# Nanobody substitutions against a YolD-like protein

The target is a YolD-like family protein from Priestia.

Target sequence: MNKQPEASQPLLTEEQMEQINFTLIEALHTNKQVYLTYYKNGHRITETGFIQFVDSLGNLFVFIDEVFELKNKMRLSELIDVRFV

Starting nanobody, numbered sequentially like the target: QVQLVETGGGLVQPGGSLRLSCTASGFTISKSNMYWVRQAPGKGLEWLSGIFGGGGRTSYARSVKGRFTISRDNAKNTLYLQMNSLQPDDTAVYFCVKLDDYLGGGGGMDYWGQGTQVTVSS

This is the structural model for those sequences.
Amino acid sequence: MNKQPEASQPLLTEEQMEQINFTLIEALHTNKQVYLTYYKNGHRITETGFIQFVDSLGNLFVFIDEVFELKNKMRLSELIDVRFV
Amino acid sequence: QVQLVETGGGLVQPGGSLRLSCTASGFTISKSNMYWVRQAPGKGLEWLSGIFGGGGRTSYARSVKGRFTISRDNAKNTLYLQMNSLQPDDTAVYFCVKLDDYLGGGGGMDYWGQGTQVTVSS
Repeated sequence: MNKQPEASQPLLTEEQMEQINFTLIEALHTNKQVYLTYYKNGHRITETGFIQFVDSLGNLFVFIDEVFELKNKMRLSELIDVRFV
Repeated sequence: QVQLVETGGGLVQPGGSLRLSCTASGFTISKSNMYWVRQAPGKGLEWLSGIFGGGGRTSYARSVKGRFTISRDNAKNTLYLQMNSLQPDDTAVYFCVKLDDYLGGGGGMDYWGQGTQVTVSS
């Protein structure tokens, strides 16, 4: 019997996760603008901005968006995609 | 067991070049994101460059872009850093690093080499 969680986050392949990690580290250290796609409350959300901090052990990162709002409780486990603008 | 060994450091005059090597064992370098970082005397760690495990995509810190080139030889399971136009401020211990941990709660481990000293001095 298949059980699917309602509004669950999409599964990522190993290659997708490695690509996200590589882009995230580059964005952090170069301060280049990214499109950030993440899953929250059953929805995909895409935002534009800058990666400020990454704590892989704490499963979090900090993002400042295009209107300069600092978002300091973003979870790494909720990321779907990170791409340079 | 995963092991990274850096070689190629040494003493070089300003304006000179060196190529660092990092030989990997216990994993396949072509399937891992690999990085170079350095630590100058009395300073913190500075990320320099990365190469994507799935292809030829590379990235560089602004301080080294245009002077340093990351590459790899998959047949030798070896990562390289070609360093040109070296200046005294490039004096540091240089490390190669394998990062596996994407989600912060994963079972992957960061692996570091022992480092190789680069000294740029007249």

All structures and binding outcomes here are computed from models of the complex, not measured.

## The CDR1 and CDR2 surface

What does N33Y+F52N+R57V+T58Y do to the starting binder?

Prediction: The modelled interaction gets much weaker, with no reliable pose. Originally, binder N33, F52 and R57 all lie against target F22, and R57 also hydrogen-bonds to target Q19 and T23 and forms a salt bridge with E26. Valine cannot make those polar links, though no single substitution can be blamed.

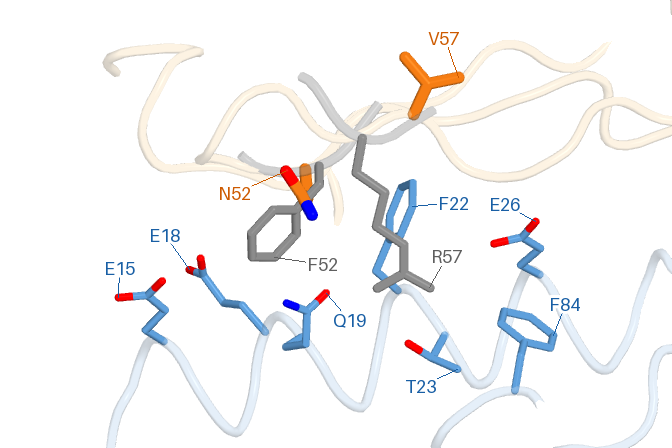
R57V and F52N on the earlier pose near target Q19, F22 and E26, with old side chains gray, new ones orange and target residues blue. Only one of the repeated predictions is pictured each time, with dashes for its possible hydrogen bonds; a bond that most other predictions lack is treated as absent in the text.

How does N33K+G50Y fare?

Prediction: It is computed to be strongly unfavorable. Binder N33 starts with a hydrogen bond to the backbone of target E18, and G50 grazes target F22. The variant has no dependable placement, perhaps because larger side chains crowd this surface.

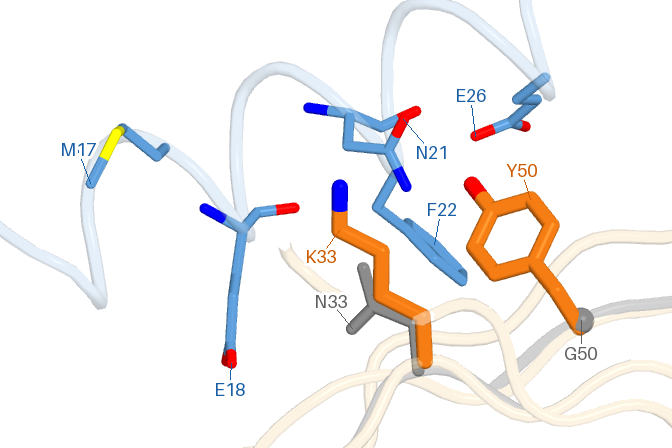
N33K and G50Y on the earlier pose, beside target E18 and F22.

What about G50L+G104A?

Prediction: It underperforms badly in silico, and its pose is uncertain. Both binder glycines originally touch the target only lightly, so their value may lie in small size or flexibility.

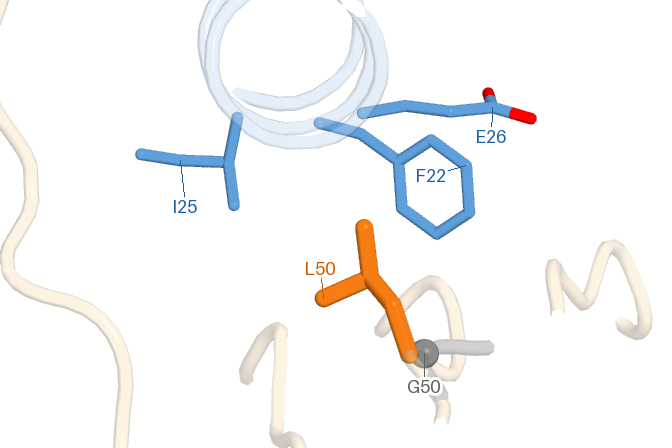
G50L with target F22, I25 and E26.

## CDR3 and its neighbouring loops

What follows from S59D+D101L?

Prediction: Predicted binding is sharply reduced, leaving no settled pose. In the running best, binder S59 rests on target F22 and E26, and binder D101 brushes target N21. An aspartate at 59 might repel E26, but its effect is not isolated.

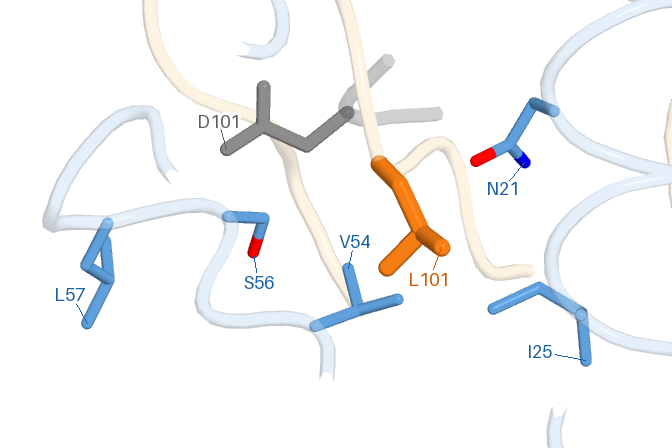
D101L on the earlier pose, near target N21, I25 and V54.

Does G104L make a difference?

Prediction: Predicted binding is essentially unchanged, and the substitution is not kept. Leucine trades the glycine's faint contacts with target S56, N59 and L76 for packing against target M17, with no evident gain.

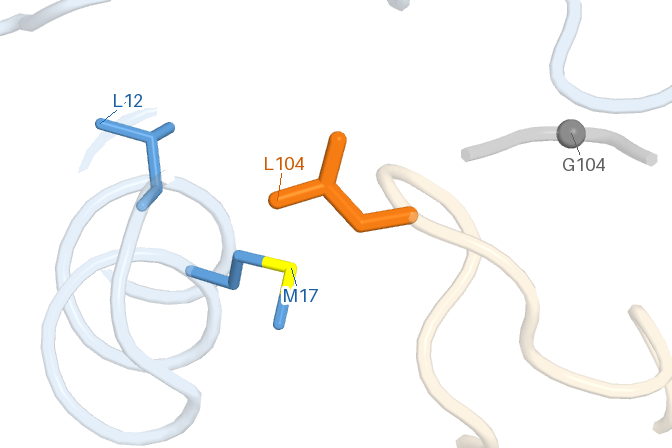
G104L near target L12 and M17, with the old binder laid onto the new pose.

How does N33Y+Y102V compare?

Prediction: The pair is predicted to be very harmful and yields no trustworthy pose. It removes both the binder amide that bonds to target E18 and the ring lying on target M17; either loss could matter.

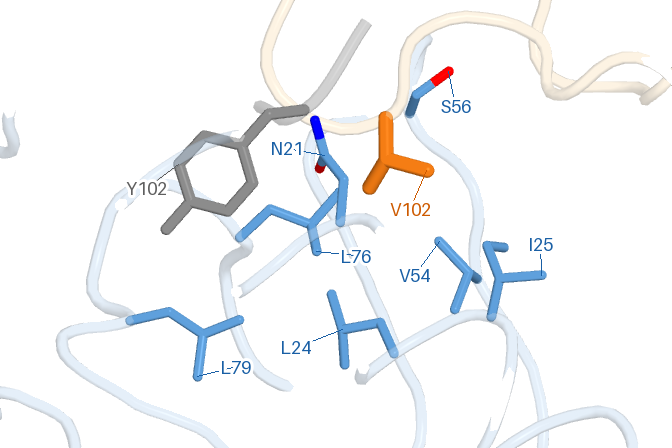
Y102V among target N21, L24, I25 and V54.

What happens with N33L+G50M+S59I+Y102W?

Prediction: The modelled interaction becomes far weaker, and the binder cannot be placed reliably. Three small binder residues facing target F22 become larger and hydrophobic, while the ring on target M17 grows. Nonpolar bulk alone appears insufficient here.

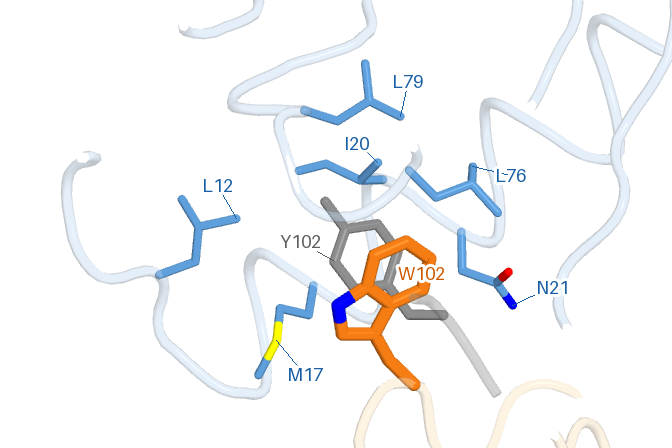
Y102W on the earlier pose, near target M17, I20 and L76.

What does Y102D do alone?

Prediction: It is computed to be highly unfavorable, with no clear pose. A short, charged side chain replaces the ring against target M17, suggesting that binder position 102 needs nonpolar surface.

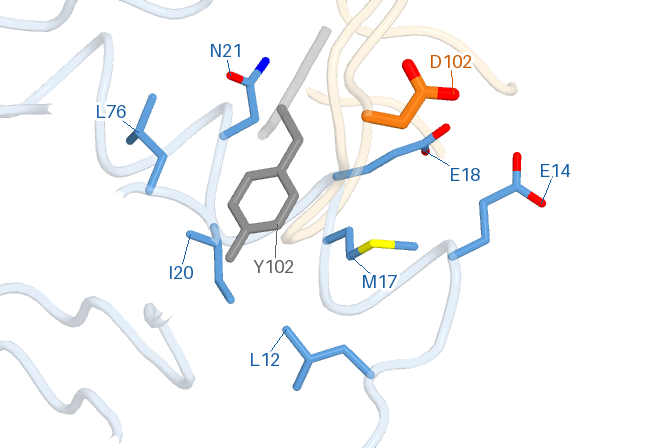
Y102D on the earlier pose, near target M17, E18 and I20.

## Around target F22

How does the binder respond to S59L?

Prediction: Predicted binding falls steeply, and the pose becomes uncertain. The binder's serine sits against target F22 and E26, where branched, nonpolar leucine may fit poorly.

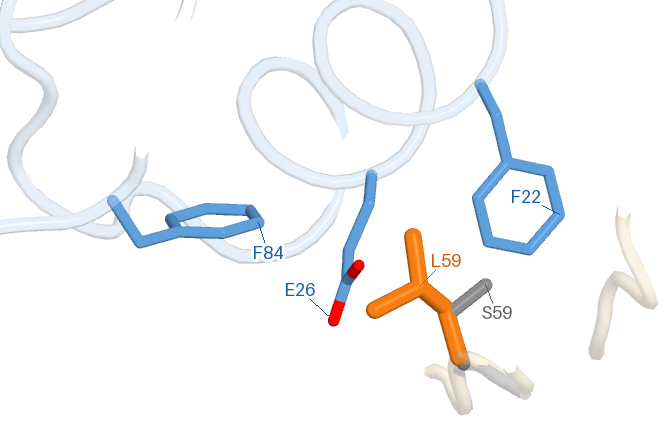
S59L on the earlier pose, with target F22, E26 and F84.

What comes of G50F+S59Y?

Prediction: It greatly underperforms the running best in silico. Two rings replace small binder residues beside target F22. Crowding is plausible, though there is no reliable pose to confirm it.

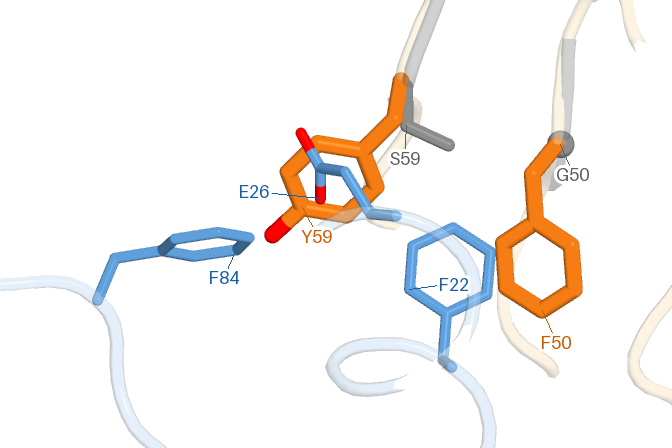
S59Y and G50F on the earlier pose, beside target F22 and E26.

What is the effect of Y35I?

Prediction: This substitution alone is predicted to be severely harmful, leaving the placement unresolved. Binder Y35 spans target F22 and I25, and the shorter isoleucine probably cannot cover the same patch.

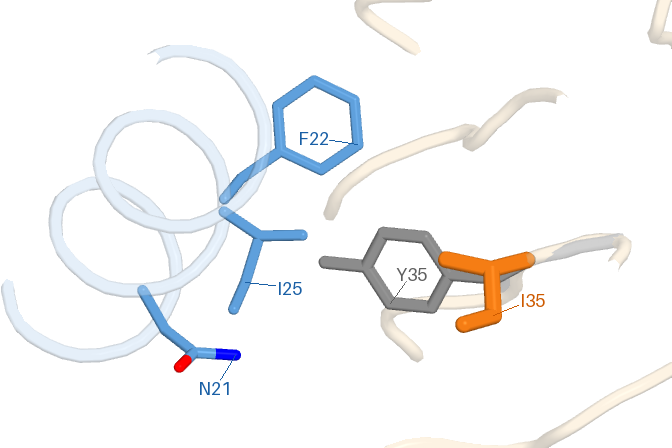
Y35I on the earlier pose, with target N21, F22 and I25.

Where does F52S+R57Y+D101G+Y102E lead?

Prediction: The modelled interaction gets much weaker and lacks a dependable pose. The binder gives up the F52 ring on target E18, Q19 and F22, along with the arginine paired with target E26. Position 102 again turns acidic, which may contribute.

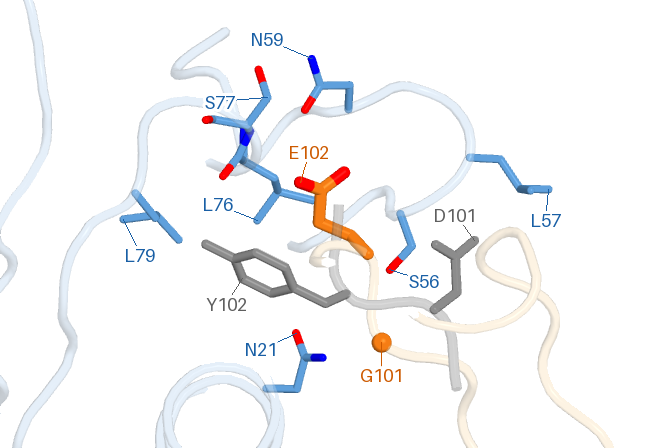
Y102E and D101G near target N21, S56 and L76.

## The CDR3 loop

What does D101E change?

Prediction: Predicted binding is improved, and this variant replaces the start as the running best. Where aspartate only skims target N21, glutamate lies against it and the similarly charged target E18. Binder N33 loses its hydrogen bond, but binder L103 gains contact with target L76, and binder Y102 now sits among target L24, I25, V54, S56 and L76. Better loop packing may outweigh the repulsion.

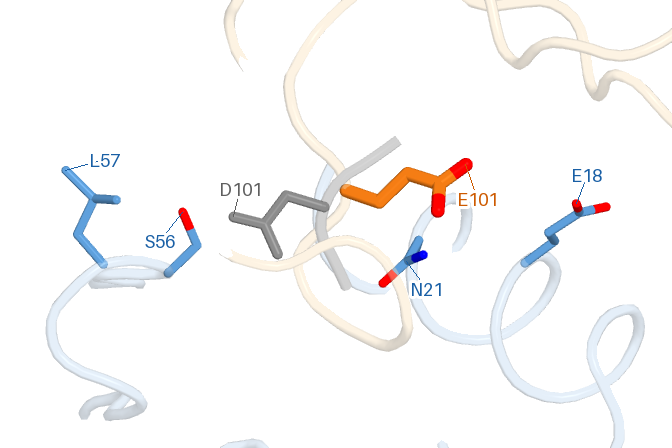
D101E with target E18, N21 and S56.

How does Y102F+G106N perform on that background?

Prediction: It is computed to be favorable, and both substitutions carry forward. Binder F102 retains the tyrosine's backbone hydrogen bond to target N21 and its packing with target L24, I25 and V54. Dropping the hydroxyl may suit this nonpolar patch. Binder position 106 has no lasting target contact before or after, but an indirect contribution remains possible.

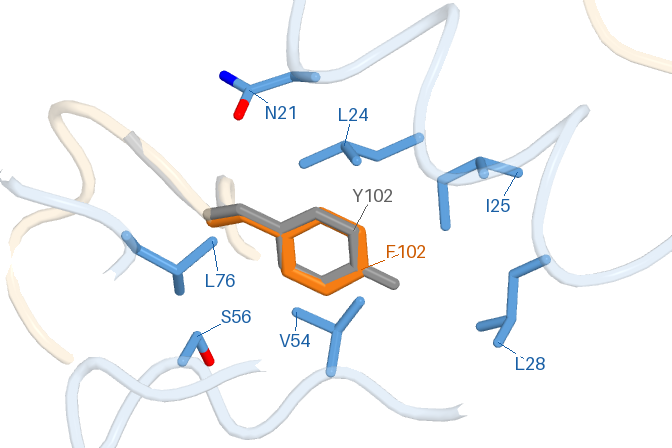
Y102F among target N21, L24, I25 and V54.

## CDR2 and CDR3 along the target helix

What results from F52V+G54K+D100A+E101P?

Prediction: The modelled interaction gets stronger, making this the running best. Binder V52 keeps the phenylalanine's contacts with target E18 and F22, though not Q19, and binder G53 and K54 gain backbone hydrogen bonds to E18. Binder P101 removes the acid near E18 and only brushes target N21 and S56, while position 100 still makes no steady contact. Losing two acids and adding a lysine plausibly suits this acidic helix, but the credit belongs to the set.

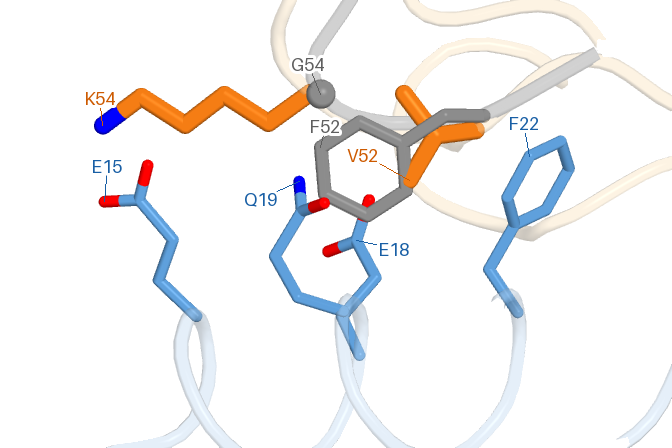
F52V and G54K beside target E15, E18, Q19 and F22.

How does N33L+G53D+R57K+S59R compare with that design?

Prediction: It underperforms in silico. Binder R59 gains a salt bridge to target E26 and a hydrogen bond to T23. However, binder K57 loses the arginine's hydrogen bonds to target Q19 and T23, L33 loses the bond to target E18, and D53 puts a negative charge near that glutamate. These costs seem to exceed the gains.

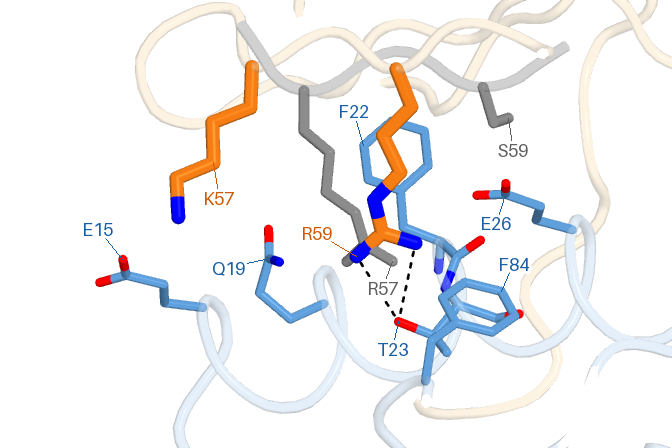
S59R and R57K with target Q19, F22, T23 and E26.

What about V52A+S59D+P101K+L103R?

Prediction: Predicted binding is greatly reduced, with no credible pose. In the running best, binder L103 nestles against target M17, I20 and L76, a nonpolar group unlikely to welcome arginine. The other three substitutions may also contribute.

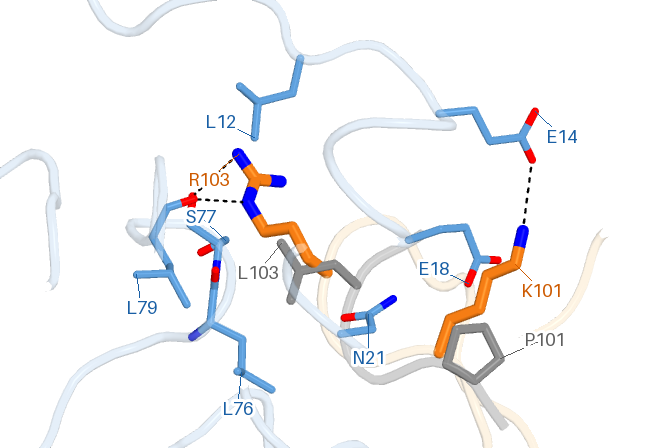
L103R and P101K near target E18, N21 and L76.

Does G104P alter the interaction?

Prediction: It is predicted to be harmless but no real help, so glycine stays. Proline turns a glancing contact with target M17 into fuller packing, which, as with leucine, appears to add little.

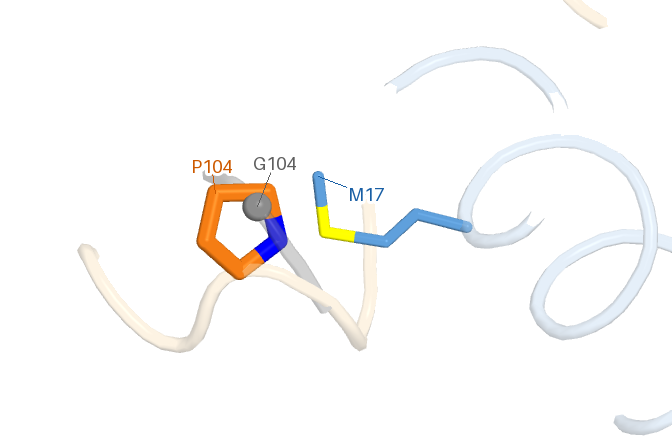
G104P beside target M17.

What does S59E do?

Prediction: It is computed to be unfavorable and is not kept. Glutamate preserves the serine's contacts with target F22 and E26, reaches target F84 and forms a salt bridge with target K32. Those gains do not explain the result; placing an acid against E26 may be the cost.

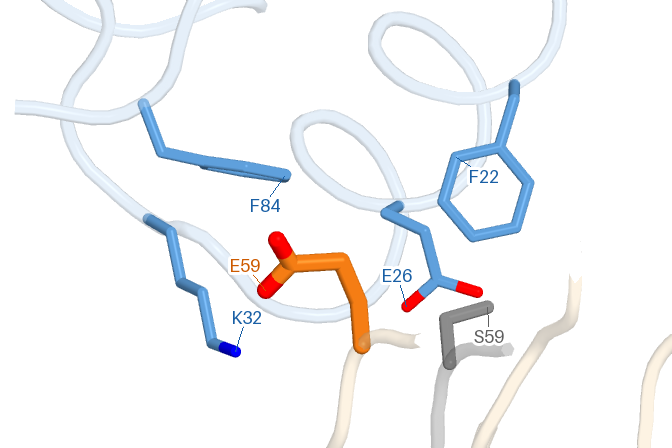
S59E with target F22, E26, K32 and F84.

## The whole interface

The overall best design carries F52V+G54K+D100A+D101P+Y102F+G106N. Its predicted binding is far better than the start's, and its interface is modelled with confidence.

Final sequence: QVQLVETGGGLVQPGGSLRLSCTASGFTISKSNMYWVRQAPGKGLEWLSGIVGKGGRTSYARSVKGRFTISRDNAKNTLYLQMNSLQPDDTAVYFCVKLAPFLGGNGGMDYWGQGTQVTVSS

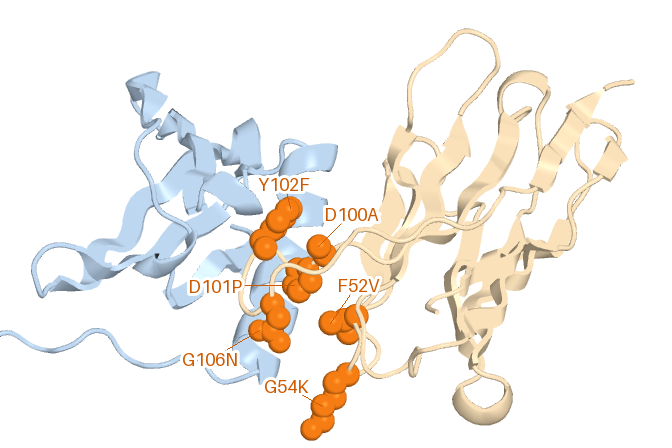
The final complex, with the target pale blue, the binder pale orange and side chains that differ from the start as orange spheres.

The predictions favor a binder that covers target F22 and I25 with aromatic Y35 and framework W47, supported by nonpolar V52 and L99. In CDR3, they favor an aromatic ring at 102 against target L24, I25, V54 and L76, and leucine at 103 against target M17, I20 and L76, both with backbone hydrogen bonds to target N21. Polar links complete the site: binder N33, G53 and K54 bond to target E18, and binder R57 to target Q19 and T23.

The models argue for keeping a small serine at binder position 59, and against isoleucine at 35 or an acid at 102. They also lean against replacing binder N33 or R57, enlarging G50 or putting a charge at 103, although those substitutions appear only in combinations. Extra packing at 104 brings no predicted benefit.